A nanobody against a PUA-like domain protein

The target was a predicted RNA-binding protein from Acidobacteriota that contains a PUA-like domain.

Target sequence: MPYLLKSEPDKYSYDDLLRDGETTWDGIKNNQALIYLRNMKKGEKLVIYHSNVGKAAIGTASVVSNGTDPDDPKTPIVRIKPGKRLKREKTLDDLRNSPLFTDSLLFRQFRLSVVPITDEQYDWLVHG

Starting nanobody, numbered sequentially along the chain: EVQLVESGGGLVQAGGSLRLSCVASGITSLSAHMAWYRQPPGNERDWVATIFNSDTDSADSVKGRFTVSRDNAKNTLYLQMNSLEPEDTATYYCWDLKYQIWGQGTLVTVSS

Predicted complex (target, then binder):
Amino acid sequence: MPYLLKSEPDKYSYDDLLRDGETTWDGIKNNQALIYLRNMKKGEKLVIYHSNVGKAAIGTASVVSNGTDPDDPKTPIVRIKPGKRLKREKTLDDLRNSPLFTDSLLFRQFRLSVVPITDEQYDWLVHG
Amino acid sequence: EVQLVESGGGLVQAGGSLRLSCVASGITSLSAHMAWYRQPPGNERDWVATIFNSDTDSADSVKGRFTVSRDNAKNTLYLQMNSLEPEDTATYYCWDLKYQIWGQGTLVTVSS
Repeated sequence: MPYLLKSEPDKYSYDDLLRDGETTWDGIKNNQALIYLRNMKKGEKLVIYHSNVGKAAIGTASVVSNGTDPDDPKTPIVRIKPGKRLKREKTLDDLRNSPLFTDSLLFRQFRLSVVPITDEQYDWLVHG
Repeated sequence: EVQLVESGGGLVQAGGSLRLSCVASGITSLSAHMAWYRQPPGNERDWVATIFNSDTDSADSVKGRFTVSRDNAKNTLYLQMNSLEPEDTATYYCWDLKYQIWGQGTLVTVSS
């Protein structure tokens, strides 16, 4: 199952991810977001979405590993690596105008920073 | 076509319990990823609890009182609600993460 990951570009941008080559996706405290993170599998498809400023899907990523911190077992240690910058960014307005996202958690829960998406939604973000 | 139908709502006294059911049709087995939401009168729809594979978690406001579970043989998702409070009054919706579809909702009213 693919996921959309929100990041504020002033704090951690897609360019930062490209520069780093791999990072731990951390700072998540929301119980709903944590259950999604705990269930990510190696090789799972990701889309990085810039929130707050320049609200758009920017590029792809993938899960490298998912581990457990023995001192905090509810908070996973998820490592990701960048894929490719999208040929065309998909803005928040583009998503609003897409019938694929009508009932998406992206709009129903705007504060949710780890958003499960369908394979069809992923394909549209990447290729549409 | 996959459809979700909630039931088990009604009027209950504060401190009471209810079990909500969400029956899925149009599929051979329940999706591994399902959730309960609620919409209090005049408010937005809020997350209540998620079952994701064998993992479960819930919103802090209901943790310890509400438990999500499923019966795959019956294609049914459950929400066990204990120690109900008037603030739990809402229409409860089940949501399938895979198909991104909502049920019609079931009303729960908790009286003081």

All structures and binding effects described here came from computation, not from experiment.

The first step was T50V+D57W, in the binder's CDR2. T50 lay against target I35, while D57 touched target N31 and I35 and formed salt bridges with R38 and K74. The pair came out far behind the starting design in the prediction. V50 only grazed the target, W57 covered target N31, Q32 and I35 without the salt bridges, and three other binder residues lost contact with N31. The bulky indole may have disturbed that patch, though neither mutation was tested alone.

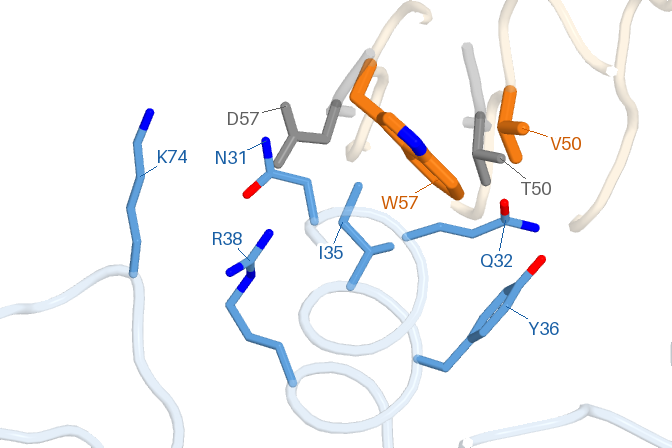
T50V+D57W near target N31, Q32, I35, Y36, R38 and K74, with old side chains gray, new ones orange and target residues blue. Throughout, dashed lines are the polar contacts of just the one model drawn; the discussion ignores those that don't recur across predictions.

D55Y+D57V replaced two CDR2 aspartates. Like D57, D55 touched target I35 and paired with R38, and it also hydrogen-bonded to target N39. The result was a large predicted loss. No reliable pose emerged, so the cost of removing both charges beside a basic patch remained only a possible explanation.

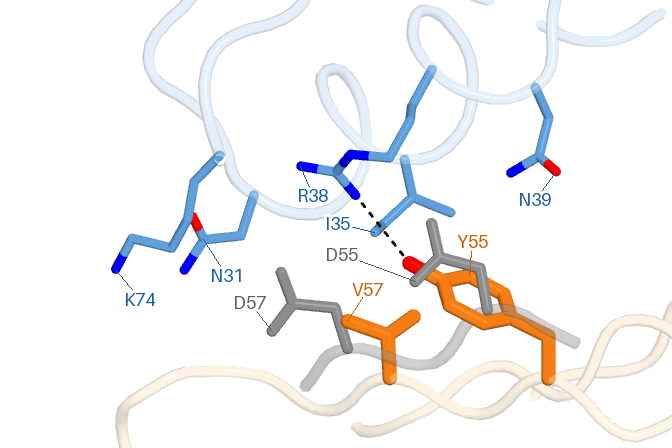
D55Y+D57V with target N31, I35, R38, N39 and K74.

F52L changed a CDR2 ring that rested on target M1, Y3, I35, Y36 and N39. It was predicted to be helpful and became the running best. Leucine kept the last three contacts, while in CDR3, L97 reached target Y36 and Q100 hydrogen-bonded to the backbone of target P116. A smaller hydrophobic side chain may have let the neighboring loop settle more closely.

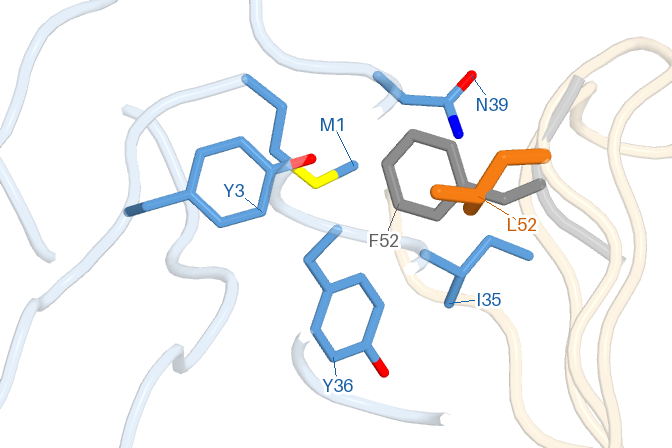
F52L with target M1, Y3, I35, Y36 and N39.

Next came Q100F. Besides that backbone bond, the binder's glutamine touched target T118 and hydrogen-bonded to Q121. The mutation came out behind the running best in the prediction. The ring lay against target T118 and Q121 but could make neither hydrogen bond, and binder W95 lost target L105 amid other shifts. This site probably suited a polar side chain better.

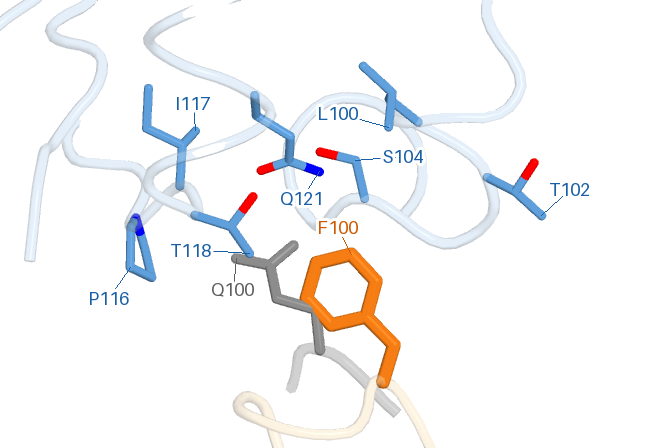
Q100F with target residues including P116, I117, T118 and Q121.

L97F altered the CDR3 leucine that touched target M1, Y36 and P116. This gave a predicted gain and was carried forward. Phenylalanine gave up Y36 but spanned target M1, P116, I117 and T118, while binder H33 picked up Y36 and P116. The broader ring likely covered this mostly nonpolar surface more fully.

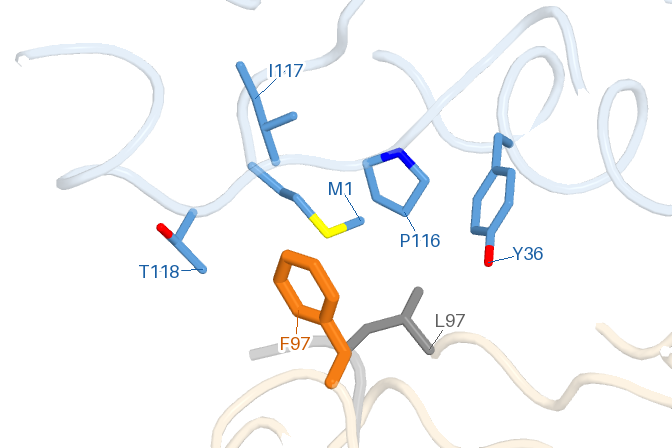
L97F with target M1, Y36, P116, I117 and T118.

F97V then exchanged that ring, with its reach from target M1 to T118, for a short branched side chain. It was predicted to be very harmful. Valine touched only target M1 and P116, supporting the inference that extending to I117 and T118 mattered.

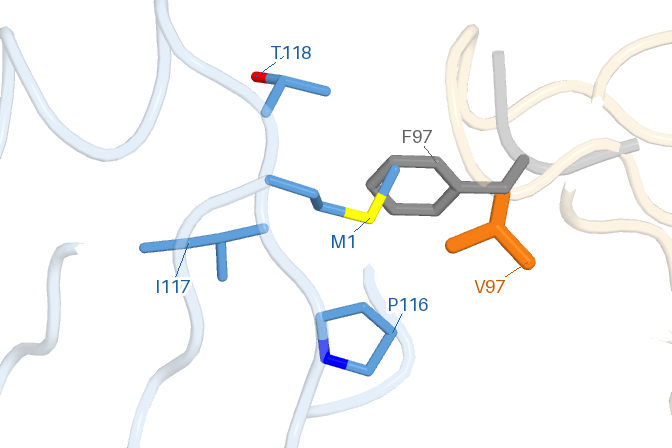
F97V with target M1, P116, I117 and T118.

D57N put an amide in place of the binder carboxylate that paired with target R38 and K74. The prediction placed it far behind the running best. Asparagine lost both salt bridges and hydrogen-bonded to target Q32, while binder Y37 lost its own bond to Q32 and shifted toward target R108. A side chain of this size apparently needed its charge to sit favorably here.

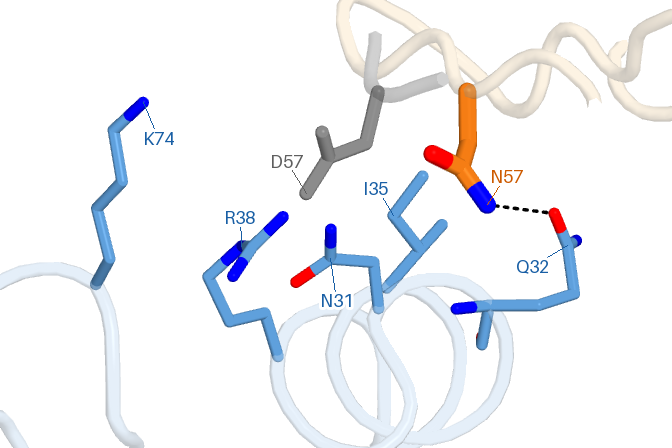
D57N with target N31, Q32, I35, R38 and K74.

D55L changed the other aspartate, which bonded to target R38 and N39. A predicted loss followed. Leucine touched target I35 and N39 but no longer engaged R38, and its packing seemingly did not repay the lost interactions.

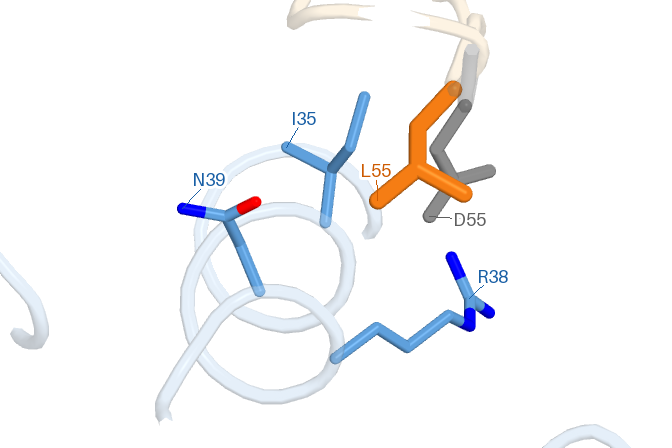
D55L with target I35, R38 and N39.

In L52Q+S58T, the binder's leucine had by now settled against target M1, Y36 and N39, and the serine hydrogen-bonded through its backbone to target N31. Together the mutations were predicted to be very harmful. The complex could not be placed with confidence. A polar group at the hydrophobic contact of position 52 was one plausible cause, but its effect could not be separated from that of S58T.

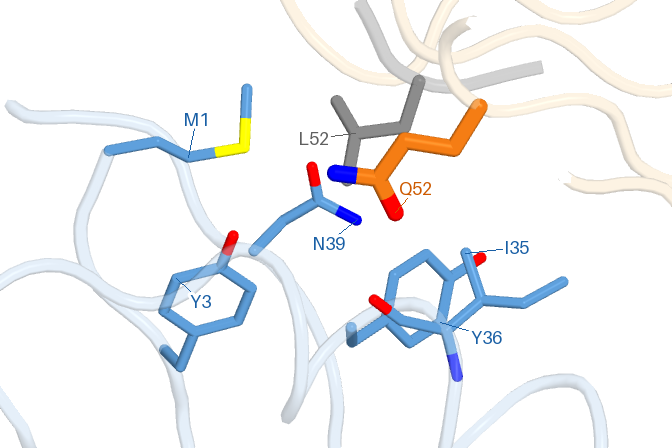
L52Q with target M1, Y3, I35, Y36 and N39.

S58D+F97L changed the same serine beside target N31 and the ring that stretched to target I117 and T118. The predicted loss was large. D58 kept the backbone bond, but L97 fell short of I117 and T118, and binder H33 lost target Y36 and P116. Undoing L97F probably explained part of the drop, and the contacts did not reveal what the aspartate contributed.

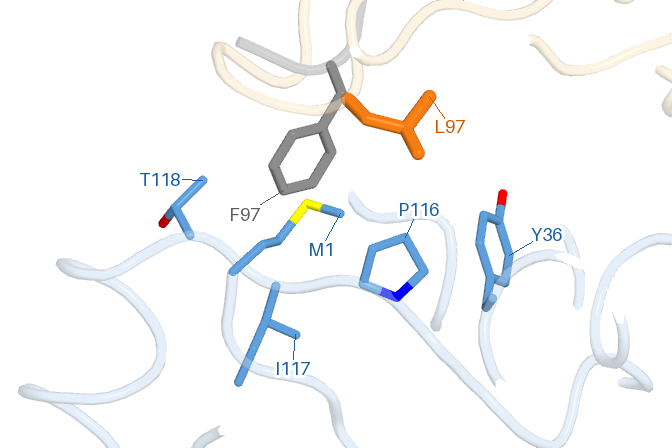
F97L with target M1, Y36, P116, I117 and T118.

The next step, D57E+S58G, involved the binder's salt bridges to target R38 and K74 and its backbone bond to target N31. It was predicted to be harmless, with no clear benefit, and the running best stood. All those interactions survived, presumably because glutamate retained the charge and a backbone bond needs no side chain.

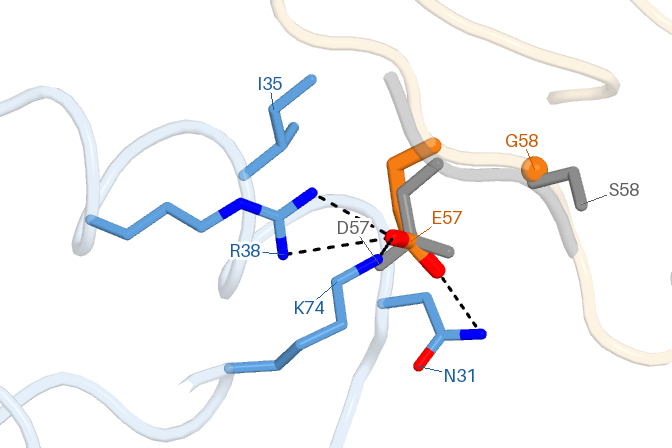
D57E+S58G with target N31, I35, R38 and K74.

L52P+Q100R replaced the leucine on target M1, Y36 and N39 and the glutamine on target T118. This design came out far behind in the prediction. Without a trustworthy pose there were no contacts to interpret. Proline might have distorted CDR2, or arginine might have fitted poorly in CDR3.

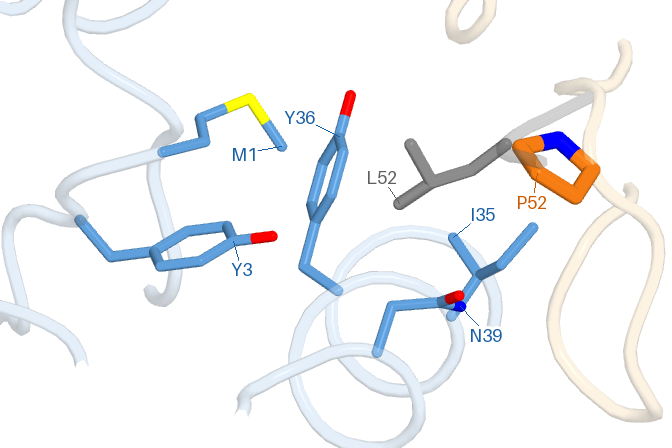
L52P, laid onto the earlier design's pose, with target M1, Y3, I35, Y36 and N39.

H33L+D57G paired a CDR1 mutation with one in CDR2. The histidine touched target M1, Y36 and P116 and hydrogen-bonded to Y36, while the aspartate held its two salt bridges. The combination came out ahead in the prediction and became the running best. L33 kept all three packing partners without the hydrogen bond, and G57 barely reached target I35. Binder W47 gained contact with I35, and binder N53 bonded to target N39. Leucine may have suited the nonpolar patch, or glycine may have let CDR2 sit better. Neither could be credited alone, but the salt bridges at position 57 were evidently dispensable in this combination.

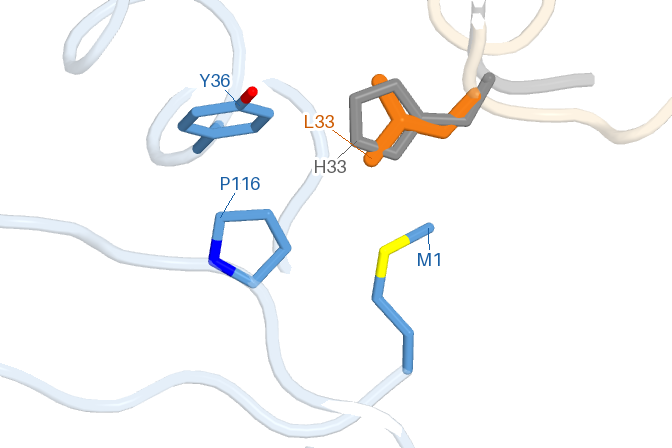
H33L with target M1, Y36 and P116.

S58N again varied the binder residue whose backbone bonded to target N31. The prediction showed neither gain nor loss, and serine was retained. Asparagine made the same bond, consistent with a contact that relied on the main chain.

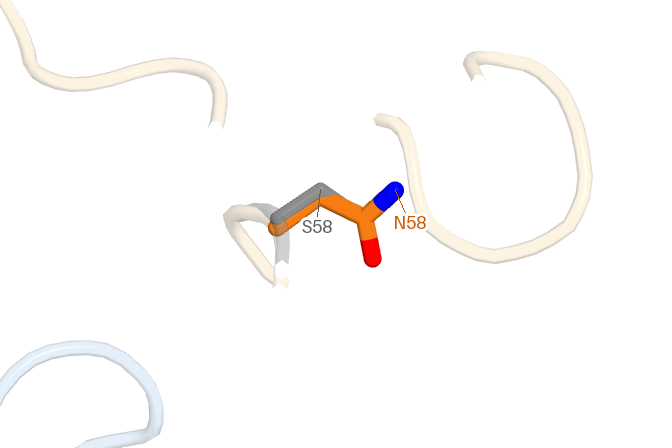
S58N, with no target residue close enough to be drawn.

T56D added a negative charge at a CDR2 position that only brushed target I35 and R38. It came out about level in the prediction and was not kept. The aspartate remained just as peripheral, probably too far from R38 to form a salt bridge.

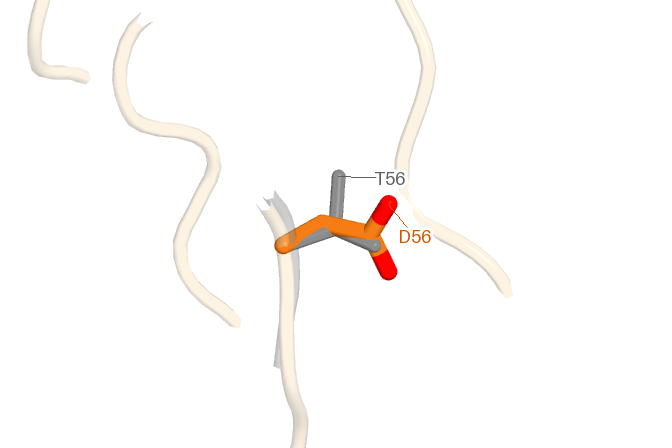
T56D, with no target residue near enough to be shown.

T50F enlarged the binder residue resting on target I35. The outcome was a large predicted loss. The ring touched target Q32, I35 and Y36, but binder L33 lost target M1, and binder Y37 lost target L105 and its bond to Q32. The extra bulk likely pushed neighboring contacts apart.

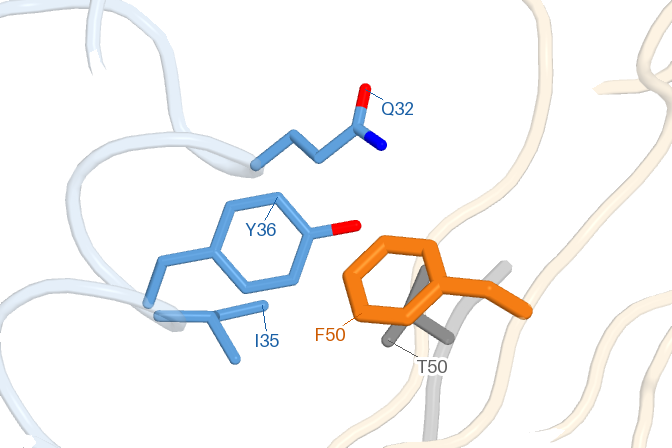
T50F with target Q32, I35 and Y36.

D55F replaced the aspartate still bonded to target R38 and N39. It was predicted to be harmless but no improvement, so D55 stayed. The ring packed against both residues. An aromatic face can lie favorably along an arginine, which may explain why it fared better than leucine had, although the surrounding binder had also changed since then.

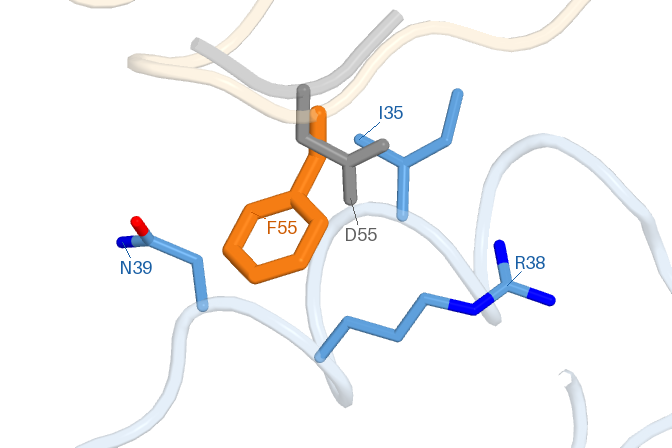
D55F with target I35, R38 and N39.

L33R+G57Y changed the leucine on target M1, Y36 and P116 and the glycine just within reach of target I35. The pair fell far behind the running best in the prediction. No dependable pose was found. A charge on the nonpolar patch and a large ring in place of glycine were both possible causes.

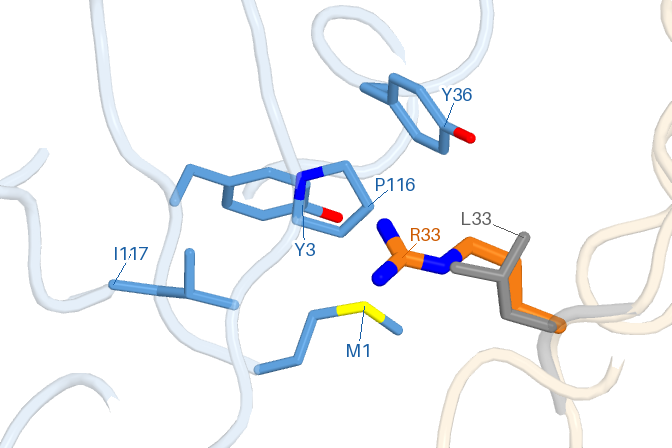
L33R, laid onto the earlier design's pose, with target M1, Y3, Y36, P116 and I117.

The best design overall carried H33L+F52L+D57G+L97F. It came out far ahead of the start in the prediction, and its interface was modelled with confidence.

Final sequence: EVQLVESGGGLVQAGGSLRLSCVASGITSLSALMAWYRQPPGNERDWVATILNSDTGSADSVKGRFTVSRDNAKNTLYLQMNSLEPEDTATYYCWDFKYQIWGQGTLVTVSS

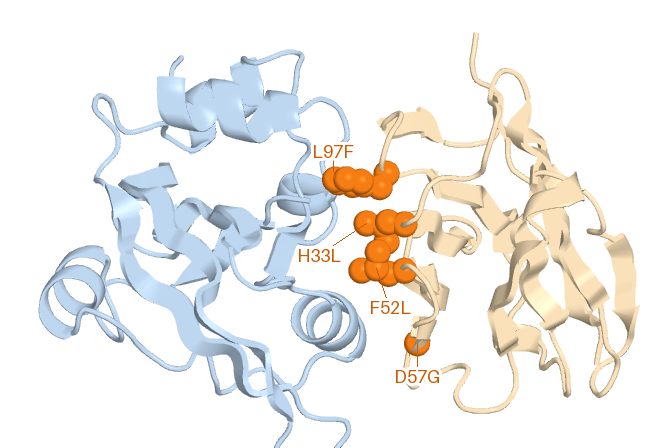
The whole final complex, with the target pale blue, the binder pale orange and the side chains that differ from the start as orange spheres.

The predictions favored well-sized hydrophobic side chains across target M1, I35, Y36 and P116 to T118. On the binder, that meant phenylalanine over leucine or valine at 97, leucine over phenylalanine at 52, and a small threonine at 50. Leucine at 33 also fitted, though it was tested only alongside glycine at 57. Binder Y37, W47, W95 and W102, never varied, supplied further contacts around target N31, Q32, L105, R108 and Q109.

Toward target R38 and N39, the predictions favored aspartate or phenylalanine at binder position 55. Position 57 accepted an acid, or glycine together with L33, while position 58 contributed through its backbone and glutamine was preferred at 100. The single mutations to avoid were T50F, D55L, D57N, F97V and Q100F. Pairs that placed a bulky hydrophobic residue at 57, glutamine or proline at 52, or arginine at 33 also gave large predicted losses, though the blame within each pair remained uncertain.